Student: How does a nanobody grip a patchy surface, where small greasy side chains and aromatic rings lie among polar groups and exposed backbone? That is the problem at this helix-and-loop site on a PIN domain-containing protein from Cyanobacteriota.

The target is: MVDLYILDTDCVSLILYNQPQLIANTAKHQVAITIVTVQELFNGWVNRINDTSQINNLPQLYSKFWTTVKYLQTMEILDFTPEADHCLKQLLTNNPPLRKNRLQKDMRIGAIALSIGATVVTRNQKDFTQIPRLKIEDWTL

The starting nanobody is: QVQLVESGGGLVQAGGSLRLSCAASGSISEYRLVGWYRQAPGKQRELVAAIAFTKVIVYADSVKGRFTLSRDNAKNTVYLQMNSLKPEDTAVYYCNVKRKRFYWGQGTQVTVSS

Modelled complex:
Amino acid sequence: MVDLYILDTDCVSLILYNQPQLIANTAKHQVAITIVTVQELFNGWVNRINDTSQINNLPQLYSKFWTTVKYLQTMEILDFTPEADHCLKQLLTNNPPLRKNRLQKDMRIGAIALSIGATVVTRNQKDFTQIPRLKIEDWTL
Amino acid sequence: QVQLVESGGGLVQAGGSLRLSCAASGSISEYRLVGWYRQAPGKQRELVAAIAFTKVIVYADSVKGRFTLSRDNAKNTVYLQMNSLKPEDTAVYYCNVKRKRFYWGQGTQVTVSS
């Protein structure tokens, strides 16, 4: 069985920004992202493009958004399955402090990882270490 | 399915040079990573050099300045120019491409004699 690693949203951004340690590690391991990361990346670009202060930057913004879309087409993207939803509900029932709105996308990523036994790759260990039994690595060190 | 064919390995004296080639059956611009790995006996497979999605090239610290990765998109071929070879570079060298899955070549032996 090959260990599967789930990159969080920040790690995907760092790869697109050419962070060398992270790129080298993605070369060594079976990696995926989740549909939650796709959501976060799209929300980010939609918000930047809709910001009226950016009206003079639209070609650059759309070009970067398009680059992001092309990158995502090269990735395995994991769904938010009924099994992940079950893991999420147990996680939040058993750990009320994790119910904060700002944590929910991270909790969804963590729940997907738990449901399939994958390791989360993140620089945000503070939030992810709160999830019991979740395997976490930081590939920027 | 992607087919990868490596060539260019062999026996060389320390200080010498070799050029490895990897021909791919599909467009190499379609891949998240394209590069070379090596595995010495009793060691884990390690990254040597790769071209990232953004076209930036990453090298292992042990080969920086001595190895140069390049590609020819028209021929769907990736090259590894290996200069100033050391006995420590002795390994089987594998071409690898990544999209959603990993695709590996069969490997080519490089032996550097002291």

Tutor: All structures and binding outcomes here are computed, not measured. Numbering runs sequentially along each chain, without an antibody scheme.

Student: The first candidate changes A to L at position 52, in CDR2, where alanine touches the target's I23. What happens?

Tutor: It is predicted to diminish binding sharply. No reliable complex emerges, perhaps because leucine needs more room.

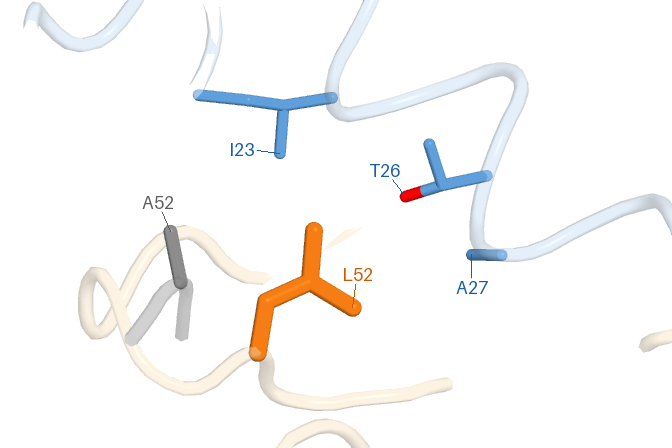
A to L at position 52 near I23, T26 and A27, with old side chains gray, new ones orange and target residues blue. Only one of the repeated predictions is pictured each time, with dashes for its possible hydrogen bonds; the text goes by what most predictions agree on, which may be fewer bonds.

Student: And F to K at position 53, whose ring rests against the target's K70, Y71 and T74?

Tutor: Predicted binding is about the same, so phenylalanine stays. Lysine keeps only T74, suggesting the ring is dispensable.

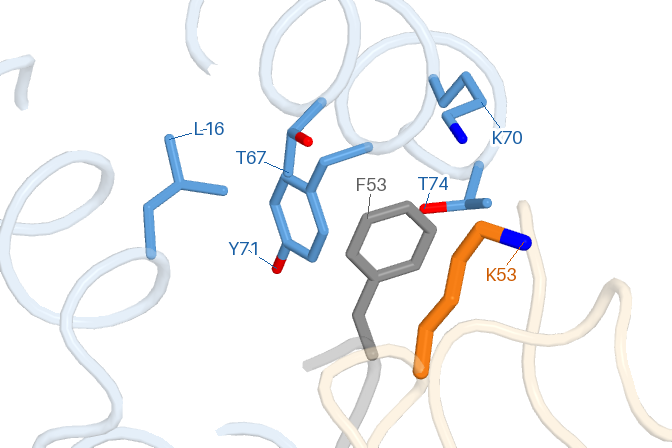
F to K at position 53, near K70, Y71 and T74.

Student: What about T to P at position 54? Threonine touches the target's L16 and hydrogen-bonds to N18.

Tutor: That is a poorer predicted binder, with uncertain placement. Proline lacks the hydroxyl and constrains the loop, and either could matter.

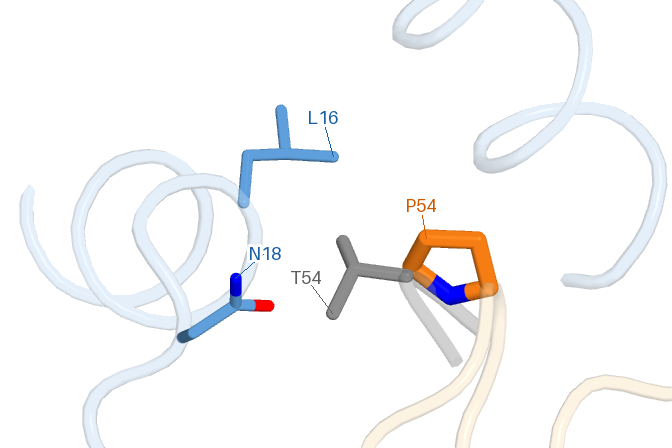
T to P at position 54, near L16 and N18.

Student: In CDR3, lysine meets the target's M75 and hydrogen-bonds to T74, backbone to backbone. What does K to N at position 100 do?

Tutor: It is predicted to diminish binding and yields no dependable structure. Asparagine could keep the backbone bond, but may be too short to cover M75.

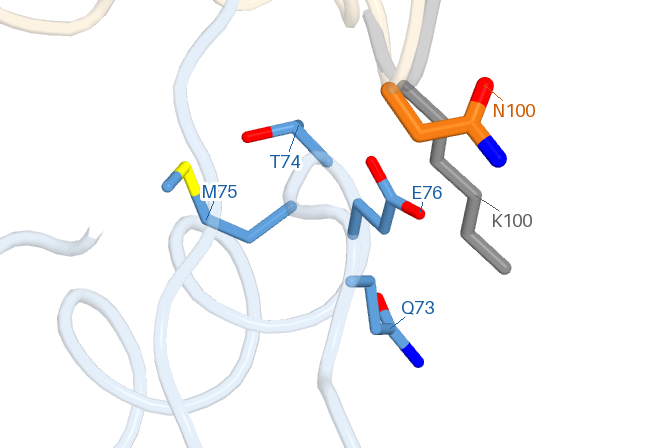
K to N at position 100, near T74 and M75.

Student: Suppose we combine E to D at position 30, R to K at 32, V to T at 58 and K to Q at 100? The originals respectively graze the target's T74, touch Y71 and M75, touch I23, and engage T74 and M75.

Tutor: This is a much poorer predicted binder. Its placement is unresolved, and no single change can be blamed.

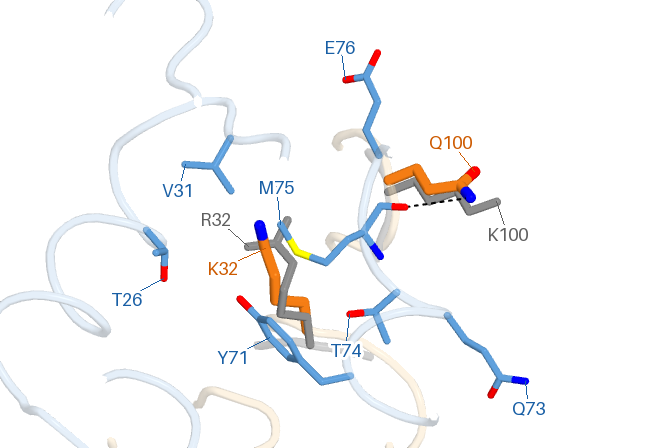
R to K at position 32 and K to Q at 100, near Y71, T74 and M75.

Student: How about T to K at position 54, replacing the partner of the target's N18?

Tutor: The change is predicted to diminish binding greatly, leaving no trustworthy arrangement. Together with proline, it suggests that threonine's short reach and hydroxyl suit this spot.

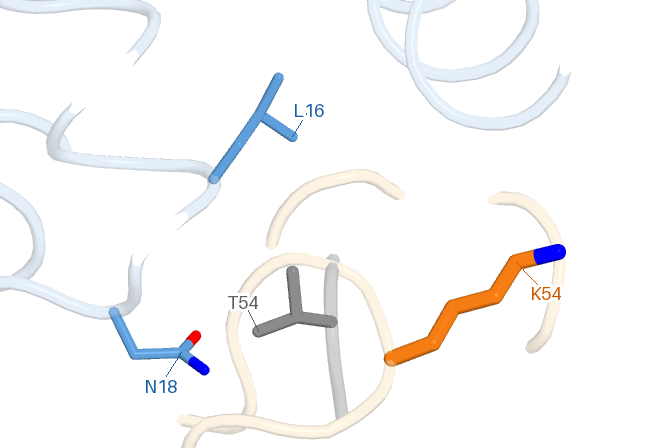
T to K at position 54, laid onto the earlier design's pose near L16 and N18.

Student: And L to N at position 33, in CDR1, where leucine lies against the target's A27?

Tutor: A poorer predicted binder results, without a settled pose. A polar amide probably makes a poor neighbor for alanine's methyl group.

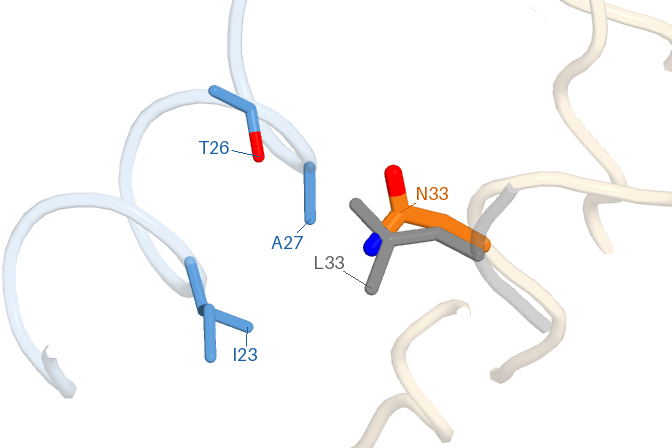
L to N at position 33, near I23, T26 and A27.

Student: What of R to W at position 32, where arginine touches the target's Y71 and M75?

Tutor: Predicted binding hardly moves, so the starting design stands. Tryptophan keeps both, adds I15 and hydrogen-bonds to T26. However, the binder's F53 loses T74 and its K98 loses packing against A27, possibly offsetting the gains.

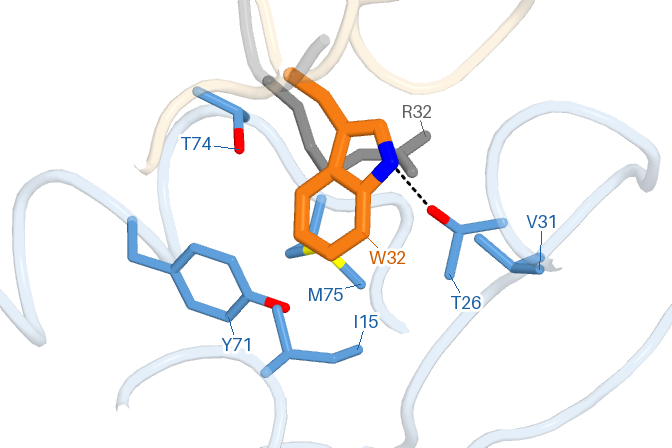
R to W at position 32, near I15, T26, Y71 and M75.

Student: And A to S at position 52, beside the target's I23?

Tutor: It is predicted to boost binding and becomes the best design so far. Serine still touches I23, while the binder's V56 gains I23 and V58 gains P20, though T54 loses its packing contacts. A small residue may let the loop settle differently, but no new hydrogen bond from serine explains the gain.

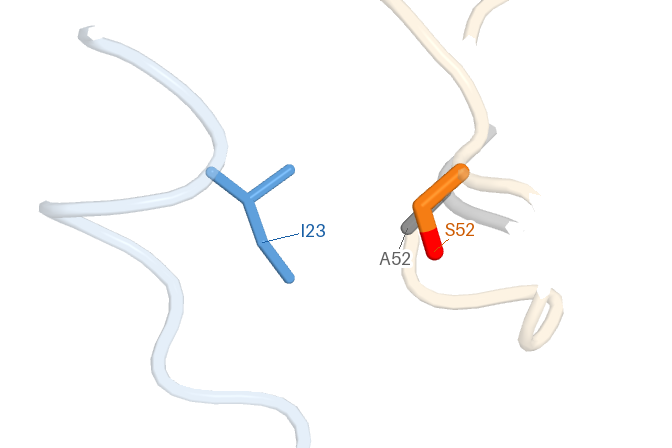
A to S at position 52, near I23.

Student: Keeping S52, what about E to T at position 30, R to Q at 32, F to Y at 53 and T to P at 54? The originals respectively skim the target's T74, touch T74 and M75, cover K70, Y71 and T74, and bond to N18.

Tutor: Together they are predicted to diminish binding severely, with no credible complex. Proline was unfavorable alone, but the others may contribute.

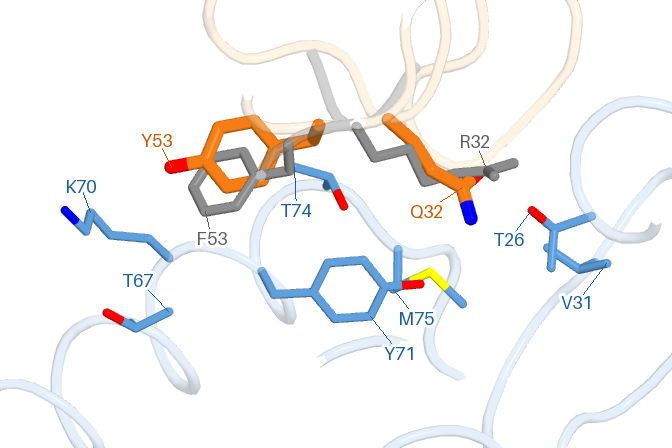
R to Q at position 32 and F to Y at 53, near K70, Y71, T74 and M75.

Student: Valine now touches the target's P20 and A24. How does V to R at position 58 fare?

Tutor: It is a far poorer predicted binder whose position is uncertain. A long, charged side chain probably fits this small nonpolar patch badly.

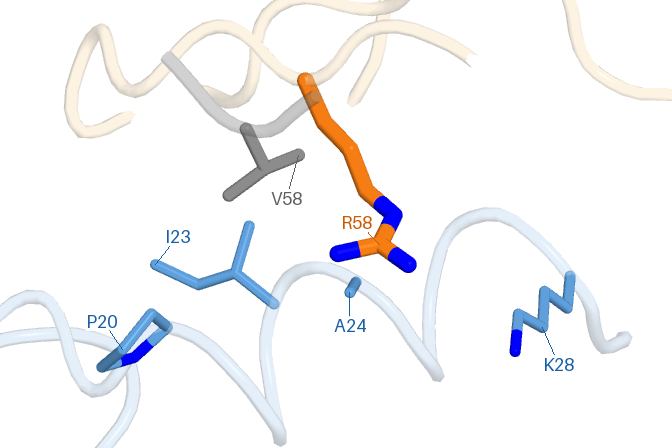
V to R at position 58, near P20, I23 and A24.

Student: And V to P at position 58, against that same patch?

Tutor: This too is predicted to diminish binding steeply, without a reliable pose. Proline is compact and nonpolar, but may distort the binder's strand.

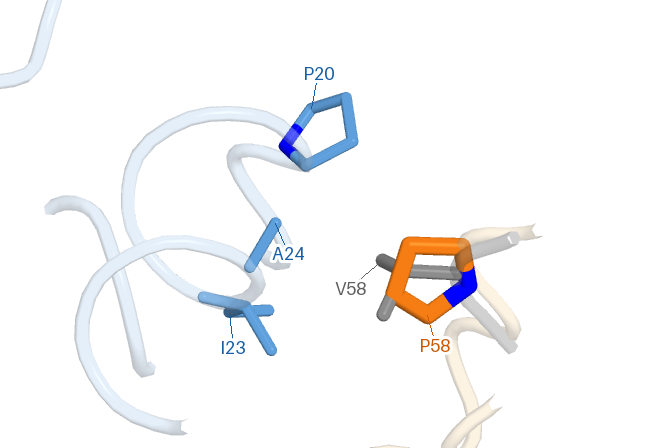
V to P at position 58, near P20, I23 and A24.

Student: What about L to F at position 33, where leucine now meets the target's T26 and A27?

Tutor: That makes a much poorer predicted binder. The ring adds I23, but the binder's L47, S52 and V58 lose A27, I23 and P20 respectively. Its bulk may push those neighbors away.

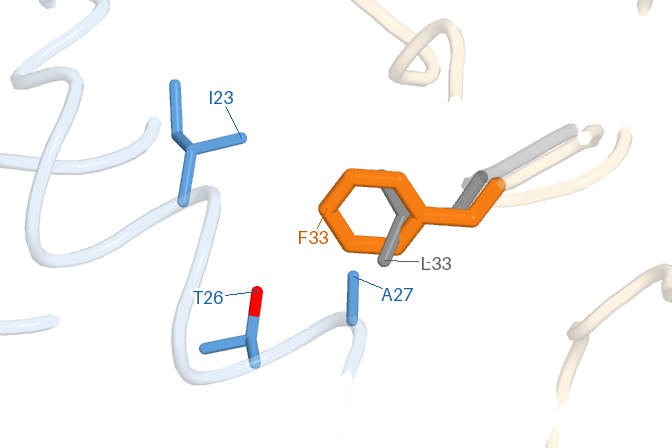
L to F at position 33, near I23, T26 and A27.

Student: And R to E at position 32, replacing the arginine against the target's T74 and M75?

Tutor: It is a better predicted binder and the best design so far. Glutamate keeps only M75, but the binder's K98 gains hydrogen bonds to the backbone of T26 and H29, and K100 gains a backbone bond to Q30. Reversing the charge may help position these nearby lysines.

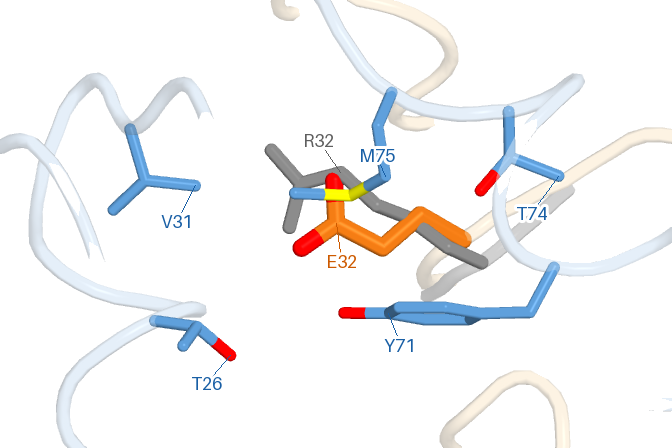
R to E at position 32, near T26, T74 and M75.

Student: With E32 kept, what does F to Y at position 102 do? That ring touches the target's A27 and H29.

Tutor: It is predicted to diminish binding greatly. Tyrosine hydrogen-bonds to the backbone of T26, A27 and H29, but the binder's R99 loses Q73 and T74, and S52 loses I23. Accommodating the hydroxyl may shift the binder.

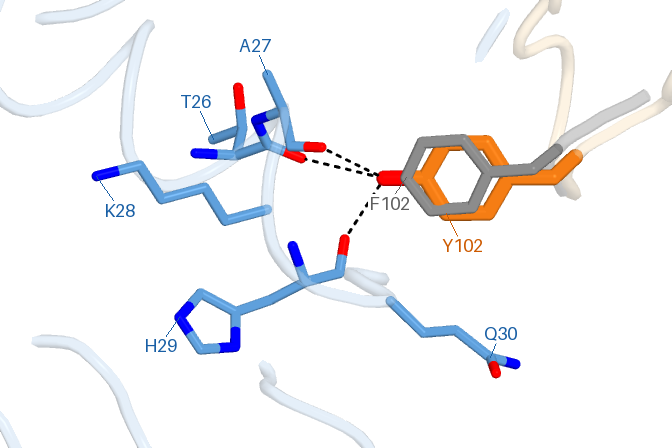
F to Y at position 102, near T26, A27 and H29.

Student: Consider S to L at position 29, F to L at 53, K to G at 55 and K to R at 100. Positions 29 and 55 make no steady contact, F53 covers the target's K70, Y71 and T74, and K100 engages Q30, T74, M75 and E76. How does this candidate fare?

Tutor: The set is predicted to boost binding, and all four join the best design so far. L53 retains K70 and Y71, while L29 and G55 remain uninvolved. R100 keeps lysine's contacts and adds hydrogen bonds to the backbone of Q73 and M75. Arginine's extra donors could explain the gain, but no candidate isolates them.

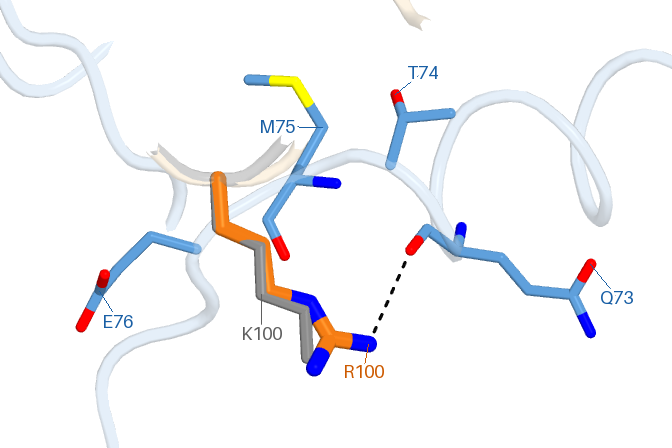
K to R at position 100, near Q73, T74, M75 and E76.

Student: And E to D at position 30, which only brushes the target's T74?

Tutor: Predicted binding is essentially unchanged, and glutamate stays. Aspartate is equally peripheral, so length probably matters little.

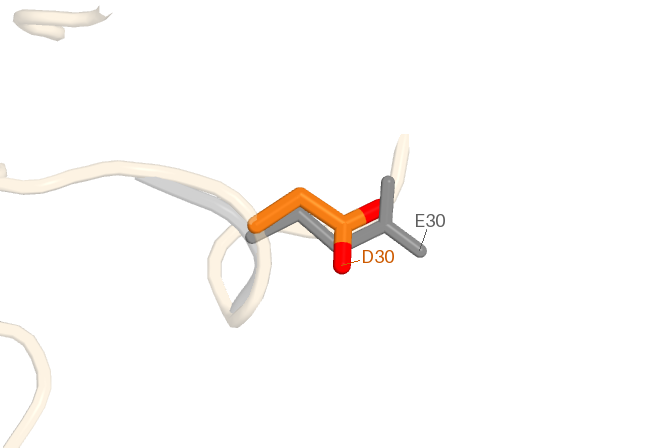
E to D at position 30, with no target residue close enough to draw.

Student: What about E to Q at position 30, Y to L at 31, L to Y at 53 and F to T at 102? The first two originals graze the target's T74, L53 meets K70 and Y71, and F102 touches A27 and H29.

Tutor: This is a far poorer predicted binder. L31 reaches K70 and Y53 bonds to the backbone of I15 and L16, but Q30 and T102 make no steady contact. The binder's K98 and R99 also lose bonds to T26 and Q73. Weakened CDR3 anchoring is plausible, though the changes cannot be separated.

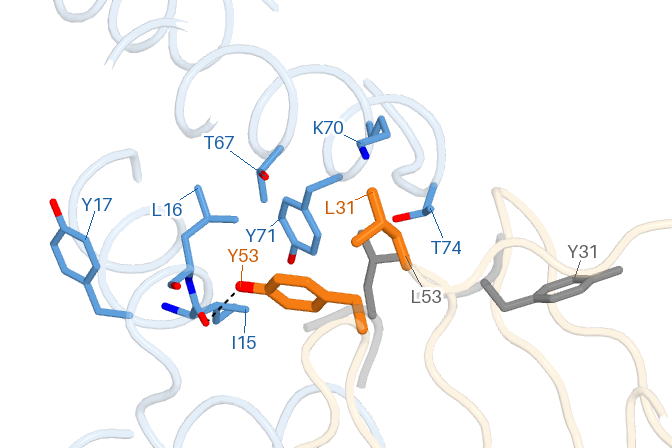
L to Y at position 53 and Y to L at 31, near I15, L16, K70 and Y71.

Student: Which design is best overall, and what does this target want?

Tutor: The best carries L29, E32, S52, L53, G55 and R100. It is a far better predicted binder than the start, with a confidently modelled interface.

Its sequence is: QVQLVESGGGLVQAGGSLRLSCAASGSILEYELVGWYRQAPGKQRELVAAISLTGVIVYADSVKGRFTLSRDNAKNTVYLQMNSLKPEDTAVYYCNVKRRRFYWGQGTQVTVSS

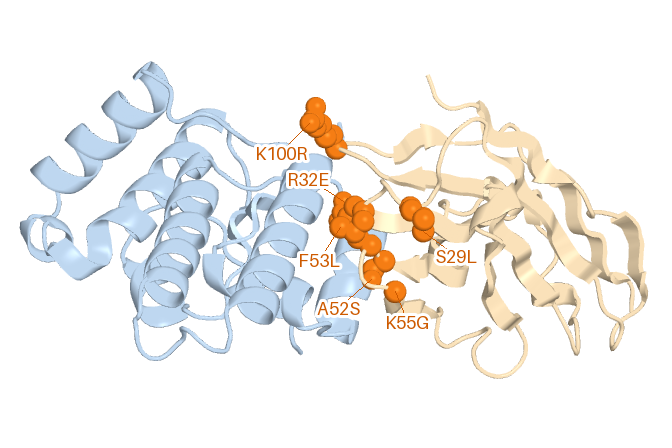
The final complex, with the target pale blue, the binder pale orange and changed side chains as orange spheres.

Tutor: The predictions favor modest nonpolar side chains, the binder's L33 and V58, against the target's I23, A24 and A27, alongside the unvaried framework residues Y37 and L47. They favor small serine at 52, threonine at 54 for the target's N18, and glutamate at 32, while position 53 is more permissive.

In CDR3, they favor phenylalanine at 102 and long basic residues at 98 to 100, which bond to the target's exposed backbone around T26 to Q30 and Q73 to M75. They disfavor bulk at 33 or 52, an amide at 33 or 100, proline or long charged residues at 54 or 58, and tyrosine at 102. Extra contacts appear to help only when the surrounding fit survives.